The binder covered one face of a catechol 2,3-dioxygenase-like lactoylglutathione lyase family enzyme from bacteria. Most of that face is strand. Its central stretch, Arg29 to Asp37, alternates charged residues (Arg29, Asp31, Asp33, Asp37) with greasy ones (Leu30, Ala32, Phe34, Pro35, Ile36). Tyr40, Ile42, Gln44, Thr46 and Ile55 extend the surface, and Glu6, Glu51, Gly59 and Leu60 sit in loops at its margins.

Target: MDMKLEVVILPVGDVDRAKGFYVERLGWRLDADFPIDDGYRIVQVTPPGSECSIIFGEGLTQQEAGTLHGLQLTVTDILKAQEELASRGVEVSGPFRDETGAFHHAGDTRRVPGVHPERASYGTFAAFKDLDGNEWFLQEVTERAPGR

The starting binder was a 93-residue helical miniprotein. It met the target through an N-terminal loop (residues 5 to 13), the first helix (16 to 36) and the last helix (83 to 91).

Starting binder: GKHAPPVYVNADLSPEQQLRLARNLIGIFPVIADKKGLSGDPDVKAVLRSLVERYERMLELYRKHKDKEELREQFRQTVEQFPEDFANVIRSH

Backbone model:
């Protein structure tokens, strides 16, 4: 049975400020923005090339704004992605790699500055936060592993 | 207040992207109803069922049509009504 991630509800504070960050600054596709009632609003935004969307707004979650971590995007050229994000005013940490060369980074205790020495697929990361503190990782993927 | 922000649904979404938006809305509207204490309200239940039925008809059309792009405008118009129909019921409570 297939299980596909469809939506992540993102805890934000000011909805217009979050919308400006994801749509205007990141350039992600705004799918819908509509008020439902007093204190309820739904904004759906989709990262380029993703079938999974983020939804944020008012009244959608009890999570404190800015508390979501561990979201990860893939890009094919992480240095270009960082340059583009920086040119749009996004502060990006990295590039970095795991000191063991692993394809996983479970925090900053093993981060080594710089790209993977061979630019191996999966081996290079970057990170940014939205204006509320929600954290996103970028991982460079140039060739997909079998079965991914 | 005295004027609500306009409803926005992206006109450039493909029929598949419109289906995904509709499905996501059907998933989030019950959460809103629950937070307002309206999950058991018969009118709220009825509108949510109606939206599910409309989504299911969209999905049926999508599966049957060979040229999916012919569905774009019909789907956009259908999805645009989902939040308004839900909100109208919520506001009456």
């Amino acid at each position: 049975m297939d299980m596909k991630l469809e939506v992540v509800i993102l805890p934000v504070g000011d909805v217009d400020r979050a919308k400006g960050f994801y749509v205007e600054r990141l350039g992600w596709r705004l799918d819908a923005d509509f008020p439902i009632d007093d204190g309820y609003r739904i904004v759906q935004v989709t990262p380029p090339g993703s079938e999974c969307s983020i939804i944020f707004g008012e009244g959608l979650t009890q999570q404190e704004a800015g508390t979501l971590h561990g979201l990860q995007l893939t890009v094919t050229d992480i240095l270009k992605a960082q340059e583009e994000l920086a040119s749009r005013g996004v502060e990006v940490s990295g590039p970095f790699r795991d000191e063991t060369g692993a394809f996983h980074h479970a925090g900053d205790t093993r981060r080594v500055p710089g790209v993977h020495p061979e630019r191996a697929s999966y081996g290079t990361f970057a990170a940014f936060k939205d204006l509320d503190g929600n954290e996103w990782f970028l991982q460079e993927v140039t060739e997909r592993a079998p079965g991914r | 207040g005295k004027h609500a922000p306009p409803v926005y649904v992206n006109a450039d979404l493909s029929p598949e992207q419109q289906l995904r938006l509709a499905r996501n809305l059907i998933g989030i509207f019950p959460v809103i109803a629950d937070k307002k204490g309206l999950s058991g309200d018969p009118d709220v239940k009825a509108v949510l069922r109606s939206l599910v039925e409309r989504y299911e008809r969209m999905l049926e059309l999508y599966r049957k049509h060979k040229d999916k792009e012919e569905l774009r405008e019909q789907f956009r118009q259908t999805v645009e009504q989902f939040p308004e129909d839900f909100a109208n019921v919520i506001r009456s409570h």

All structures and rankings described here were computed, not measured, and any effect on binding would need to be confirmed by experiment. Each candidate was compared with the template, meaning the best design up to that point.

## Candidate 1: Q17E + R20Y

These two mutations, both on the first helix, gave a candidate that ranked better than the starting design and became the template. Gln17 had rested on target Arg29; Glu17 formed a salt bridge with it. Arg20 had been paired with target Glu6 and Glu51, and Tyr20 instead lay against Glu6 and Val7. Binder Arg23 also lost its salt bridge with Glu6. The new opposite-charge pair at Arg29 may have helped, but the two changes were not separated.

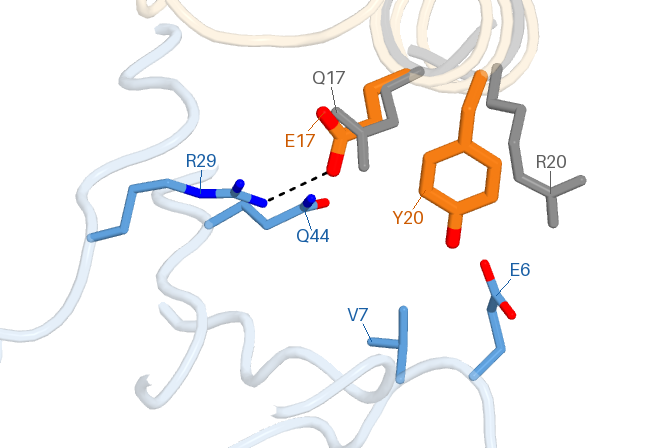
Close-up of Q17E + R20Y near target Glu6, Val7, Arg29 and Gln44, with the old binder laid onto the new pose; old side chains are gray, new ones orange and target residues blue. Each close-up shows one of several predicted models, with close polar atoms joined by dashes; the text follows the consensus of the predictions, so the two can differ.

## Candidate 2: Y8K + L21V

Mutating loop residue Tyr8 and helix residue Leu21 together produced a candidate that ranked far worse, so the template was kept. Tyr8 had covered target Leu30, Asp31 and Ala32 while its backbone hydrogen-bonded with that of Asp33; Leu21 had touched Ala32 and Phe34. With both replaced, the prediction settled on no reliable placement, so there were no new contacts to interpret. Lysine is a poor stand-in for an aromatic ring on a greasy patch, which may be part of the reason.

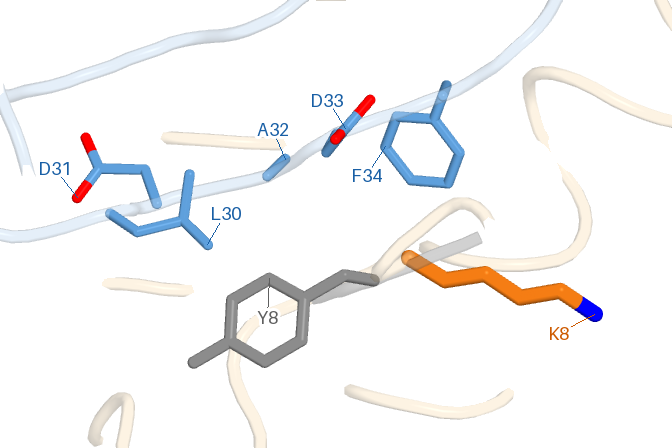
Close-up of Y8K near target Leu30, Asp31, Ala32, Asp33 and Phe34.

## Candidate 3: V7M + R91K

This candidate, with one mutation in the loop and one on the last helix, ranked worse, and the template did not change. Binder Val7 had sat against target Phe34 and Pro35; Met7 kept both and added Ile36. Arg91 had made only fleeting contact with Ile36 and Asp37, and Lys91 made none that lasted. Elsewhere, Ile32 gave up Ile36 and Val79 gave up Phe34. Those losses may have outweighed the extra reach of methionine.

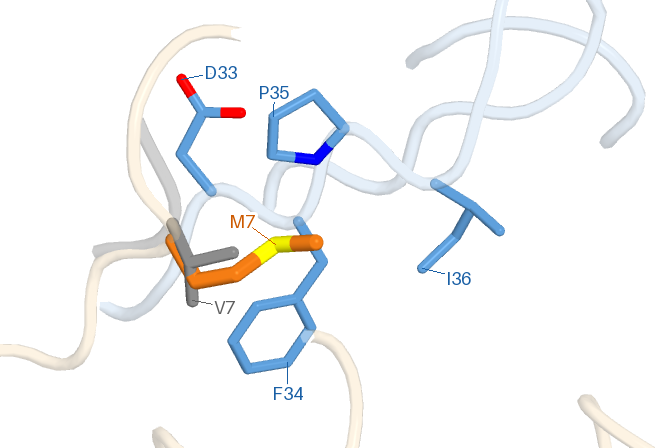
Close-up of V7M near target Asp33, Phe34, Pro35 and Ile36.

## Candidate 4: V7I + K36R

Again the result ranked worse than the template, which was retained. Ile7 touched the same two target residues as valine had, Phe34 and Pro35. At the end of the first helix, Arg36 preserved the salt bridge that Lys36 had made with target Asp37 and added a hydrogen bond to the backbone of Asp38. Val79 lost its contact with Phe34. With so much preserved, the contacts do not account for the lower rank.

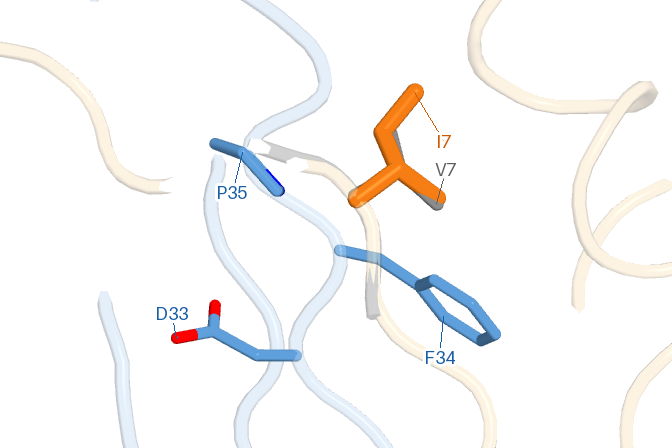
Close-up of V7I near target Asp33, Phe34 and Pro35.

## Candidate 5: L13Y + R91M

Ranked far worse, this pair left the template in place. Leu13, at the end of the binding loop, had rested on target Asp31, while Arg91 on the last helix had only grazed Ile36 and Asp37. No dependable pose was predicted for the double mutant. Tyrosine is much bulkier than leucine and may not have fitted at position 13, though neither mutation was tested alone.

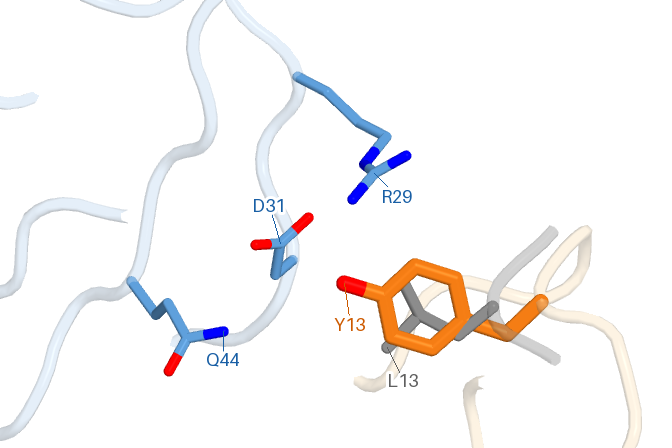
Close-up of L13Y near target Arg29, Asp31 and Gln44.

## Candidate 6: H3K + Y8L

The template also survived this candidate, which ranked far worse. Residue 3 had no lasting contact with the target either as histidine or as lysine. At position 8, leucine still touched target Leu30 and kept the backbone hydrogen bond with Asp33, but the tyrosine's contacts with Asp31 and Ala32 disappeared. Binder Leu13 gained Arg29 and Ile28 gained Ile42. The likelier cause is the loss of the broad aromatic side chain at position 8.

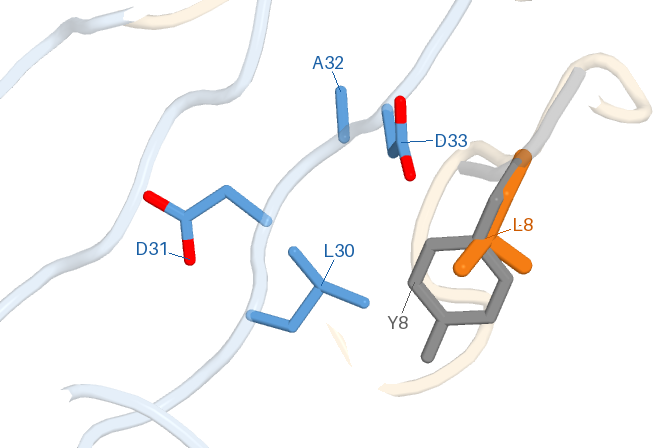
Close-up of Y8L near target Leu30, Asp31, Ala32 and Asp33.

## Candidate 7: Y8E + V9I

Here too the candidate ranked far worse, and the template carried on. Glu8 formed a salt bridge with target Lys19 and kept both Leu30 and the backbone hydrogen bond with Asp33. It lost Asp31 and Ala32, however, and placed a negative charge close to that of Asp33. Ile9 stayed on Phe34, as valine had. Repulsion between like charges may have cost more than the new salt bridge returned.

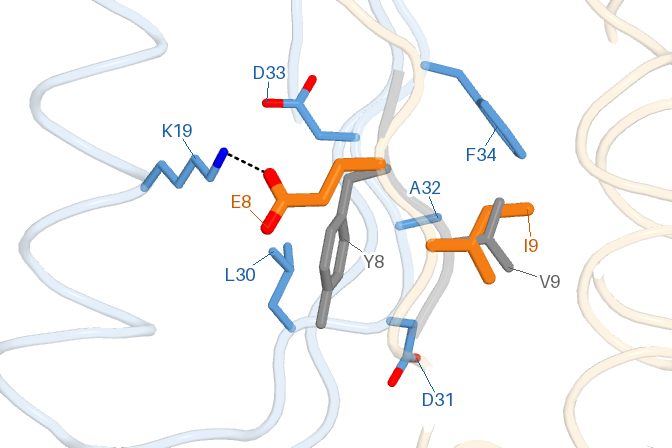
Close-up of Y8E + V9I near target Lys19, Leu30, Asp31, Ala32, Asp33 and Phe34.

## Candidate 8: P83L + F86L

Two leucines on the last helix made a candidate that ranked far worse; the template was unchanged. Leu83 remained against target Phe34, where proline had been. Leu86 only skimmed Ile36, which Phe86 had covered firmly. Tyr8 lost Asp31 and Phe29 lost Ile36, although Arg91 gained a hydrogen bond to the backbone of Pro35. The smaller, non-aromatic side chain at position 86 plausibly weakened the cover over Ile36.

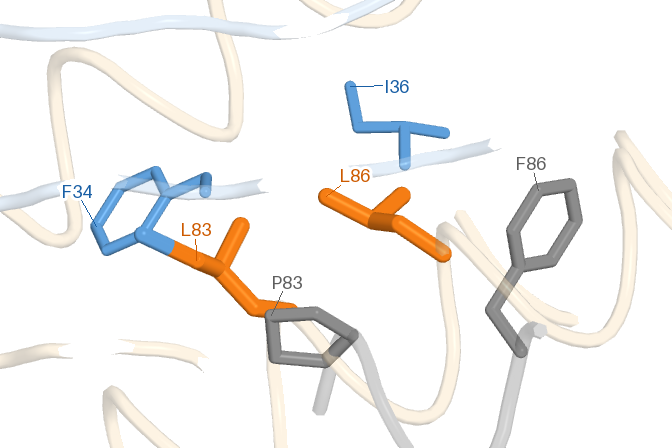
Close-up of P83L + F86L near target Phe34 and Ile36.

## Candidate 9: Y8M + L21M

With methionine at both positions, the candidate ranked far worse and was not carried forward. Met8 held on to target Leu30, Ala32 and the backbone hydrogen bond with Asp33, losing only Asp31. Met21 kept Ala32 and Phe34 and even added Asp31. The contact changes were small beside the size of the drop and do not explain it well.

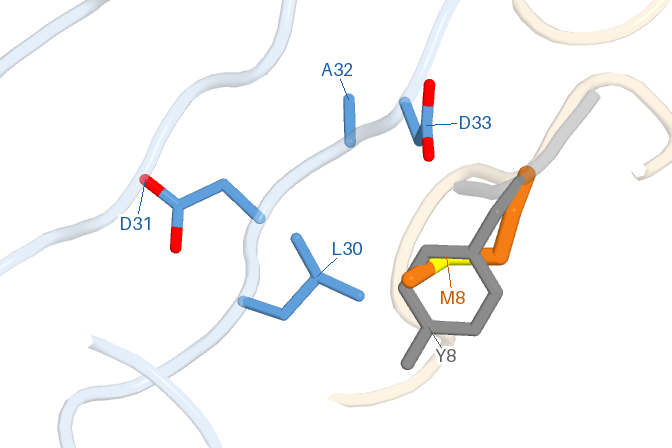
Close-up of Y8M near target Leu30, Asp31, Ala32 and Asp33.

## Candidate 10: Q18F + Y20R + I28M + P83M

Four mutations together yielded a candidate that ranked better and replaced the template. Position 20 returned to its original arginine, which now lay against target Glu51. Met28 touched Ile42, Ile55 and Leu60, where isoleucine had only brushed Ile42. Met83 stayed on Phe34, and Phe18 had no steady target contact. The pose also shifted: Glu17 and Leu13 met Arg29, and Arg23 regained its salt bridge with Glu6. The longer greasy side chain at position 28 may have contributed, but no single mutation can be credited.

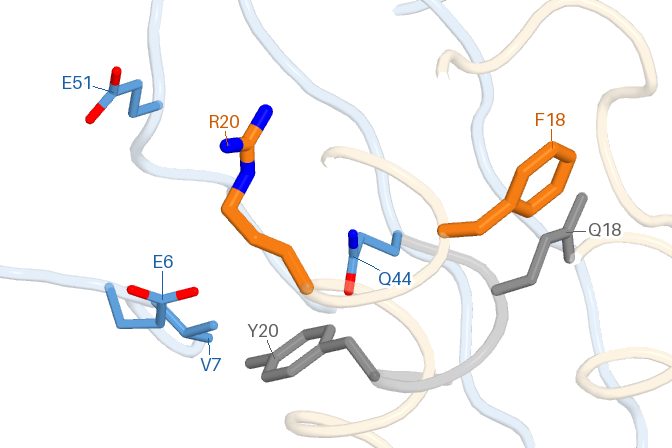
Close-up of Q18F + Y20R near target Glu6, Val7, Gln44 and Glu51.

## Candidate 11: L21H + F86Y

Against the new template this candidate ranked far worse, and the template stood. Leu21 had rested on target Ala32 and Gln44; His21 made only marginal contact with these and Asp31. Tyr86 kept Ile36 and gained Phe34. Contacts to Arg29 from Leu13 and Glu17 were lost, as was the salt bridge between Arg23 and Glu6. A more polar side chain facing Ala32 is one plausible cause.

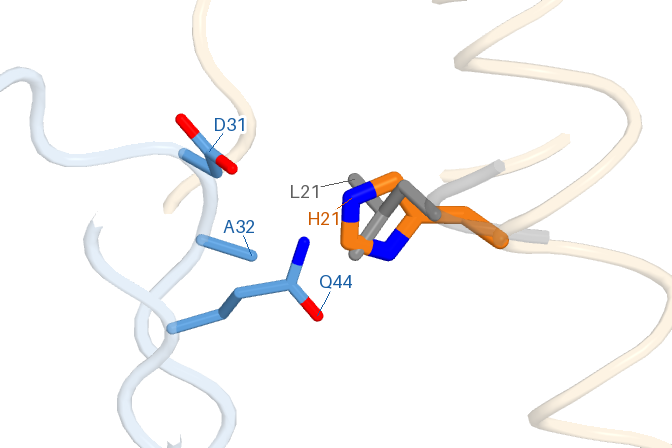
Close-up of L21H near target Asp31, Ala32 and Gln44.

## Candidate 12: E17W + K35W

Placing tryptophan at both positions gave a candidate that ranked worse than the template, which was kept. Trp17 gave up the salt bridge with target Arg29 but still covered that residue and reached Thr46 and Glu51. Trp35 stayed on Tyr40 but lost the hydrogen bond lysine had made to the backbone of Gly59. Asn24 also lost its hydrogen bond to Gln44. The polar contacts given up may have mattered, but the pair leaves open which mutation did the harm.

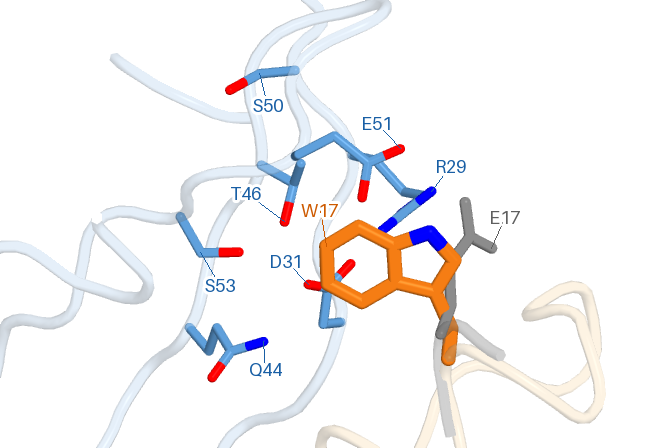
Close-up of E17W near target Arg29, Asp31, Gln44, Thr46, Ser50, Glu51 and Ser53.

## Candidate 13: Y8Q + F29M

This candidate ranked about the same as the template, which was therefore not replaced. Gln8 lost the contacts with target Asp31 and Ala32, kept Leu30 and the backbone hydrogen bond with Asp33, and added a hydrogen bond to Lys19. Met29 held Phe34 but let go of Ile42. The polar, uncharged glutamine may have offset part of the lost aromatic contact by bonding to Lys19.

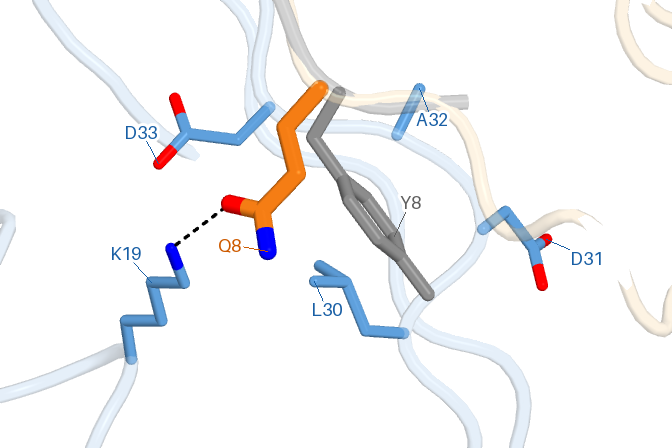
Close-up of Y8Q near target Lys19, Leu30, Asp31, Ala32 and Asp33.

## Candidate 14: P5I + Y8S + L13M + M83S

Taken together, these mutations ranked far worse, and the template remained. Ser8 kept only its backbone hydrogen bond with target Asp33; every side-chain contact that Tyr8 had made was gone. Ile5 still met Pro35, Met13 kept Asp31 but not Arg29, and Ser83 stayed near Phe34. Serine is probably too small to cover the patch under position 8, although four simultaneous mutations prevent a firm assignment.

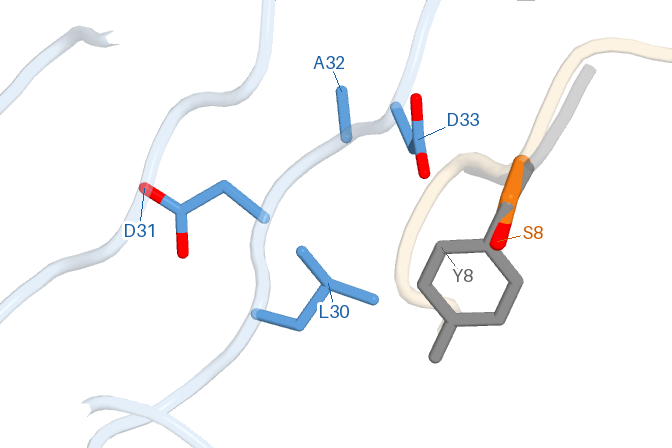
Close-up of Y8S near target Leu30, Asp31, Ala32 and Asp33.

## Candidate 15: M83N + F86L

On the last helix, this pair ranked worse, so the template was not updated. Asn83 still touched target Phe34, and Leu86 still touched Ile36. Further away, Glu17 lost its packing on Arg29, Met28 lost Ile55 and Phe29 lost Phe34. Polar asparagine is less suited than methionine to lying on Phe34, which may be part of the answer.

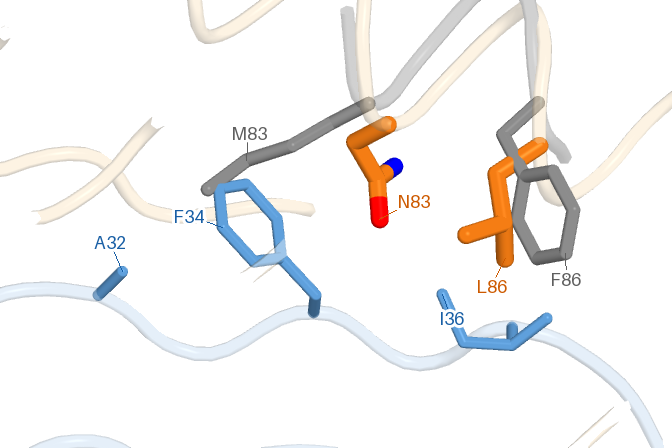
Close-up of M83N + F86L near target Ala32, Phe34 and Ile36.

## Candidate 16: V7F + E17W

Combining a loop mutation with one on the first helix gave a candidate that ranked better and took over as the template. Phe7 lay against target Phe34, as valine had. Trp17 exchanged the salt bridge with Arg29 for broad contact with Arg29, Thr46 and Glu51, the same three residues it had reached beside K35W. The larger aromatic surfaces may have helped, but their separate shares are unknown.

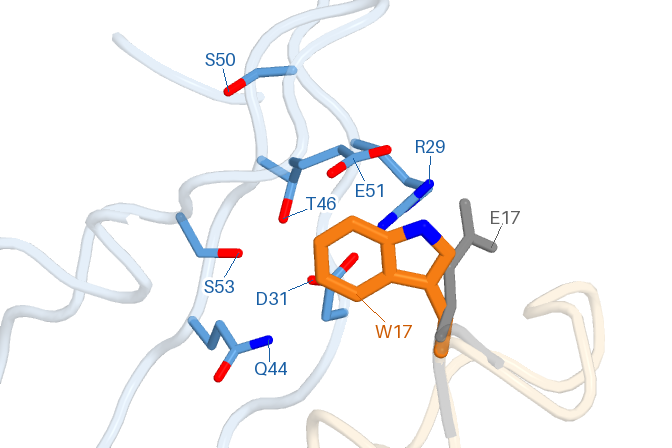
Close-up of E17W near target Arg29, Asp31, Gln44, Thr46, Ser50, Glu51 and Ser53.

## Candidate 17: K35T + K36W

Replacing both lysines at the end of the first helix gave a candidate that ranked far worse; the template held. Thr35 kept target Tyr40 but lost the hydrogen bond to the backbone of Gly59. Trp36 touched Asp37 and Tyr40 without the salt bridge lysine had made to Asp37. Losing a positive charge beside an aspartate is a likely contributor.

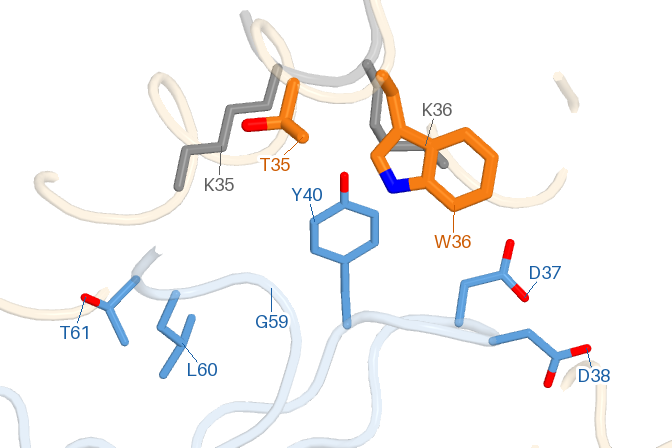
Close-up of K35T + K36W near target Asp37, Asp38, Tyr40, Gly59, Leu60 and Thr61.

## The best design

The best design overall was candidate 16, which ranked far better than the starting binder. It differed from the start by V7F, Q17W, Q18F, I28M and P83M, and its interface was predicted with confidence.

Final binder: GKHAPPFYVNADLSPEWFLRLARNLIGMFPVIADKKGLSGDPDVKAVLRSLVERYERMLELYRKHKDKEELREQFRQTVEQFMEDFANVIRSH

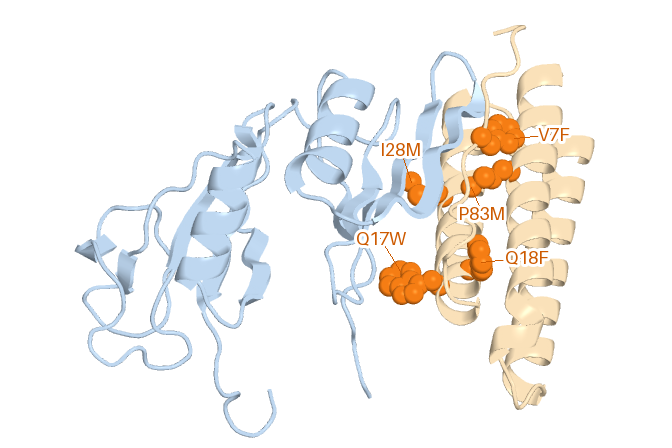
The whole final complex, with the target pale blue, the binder pale orange and the side chains changed by V7F, Q17W, Q18F, I28M and P83M as orange spheres.

## What this target wants from a binder

The predictions favored a binder that laid greasy and aromatic side chains along the strands and kept positive charge near the acidic edges. In the loop, Tyr8 was the most heavily tested position. Lysine, leucine, glutamate, methionine and serine all appeared in candidates that ranked far worse; glutamine, tested with F29M, ranked about the same. An aromatic residue there is the safer choice, and a negative charge near target Asp33 is best avoided. At position 7, phenylalanine appeared in a better-ranked candidate, methionine and isoleucine in worse ones.

On the first helix, position 17 tolerated more than one solution to target Arg29: glutamate's charge or tryptophan's breadth. Tryptophan ranked worse beside K35W and better beside V7F, so its partner mattered. Leu21 favored staying leucine, since valine, methionine and histidine all came with large drops, though never alone. Methionine at position 28 suited the greasy patch of Ile42, Ile55 and Leu60. Lysines at 35 and 36 looked worth keeping, for Gly59 and Asp37 respectively; even arginine at 36 came with a worse rank, alongside V7I.

On the last helix, position 83 favored methionine against Phe34 over the leucine, serine or asparagine tried, and position 86 favored phenylalanine over leucine or tyrosine. Because every candidate carried at least two mutations, these preferences are best treated as hypotheses to be tested one mutation at a time.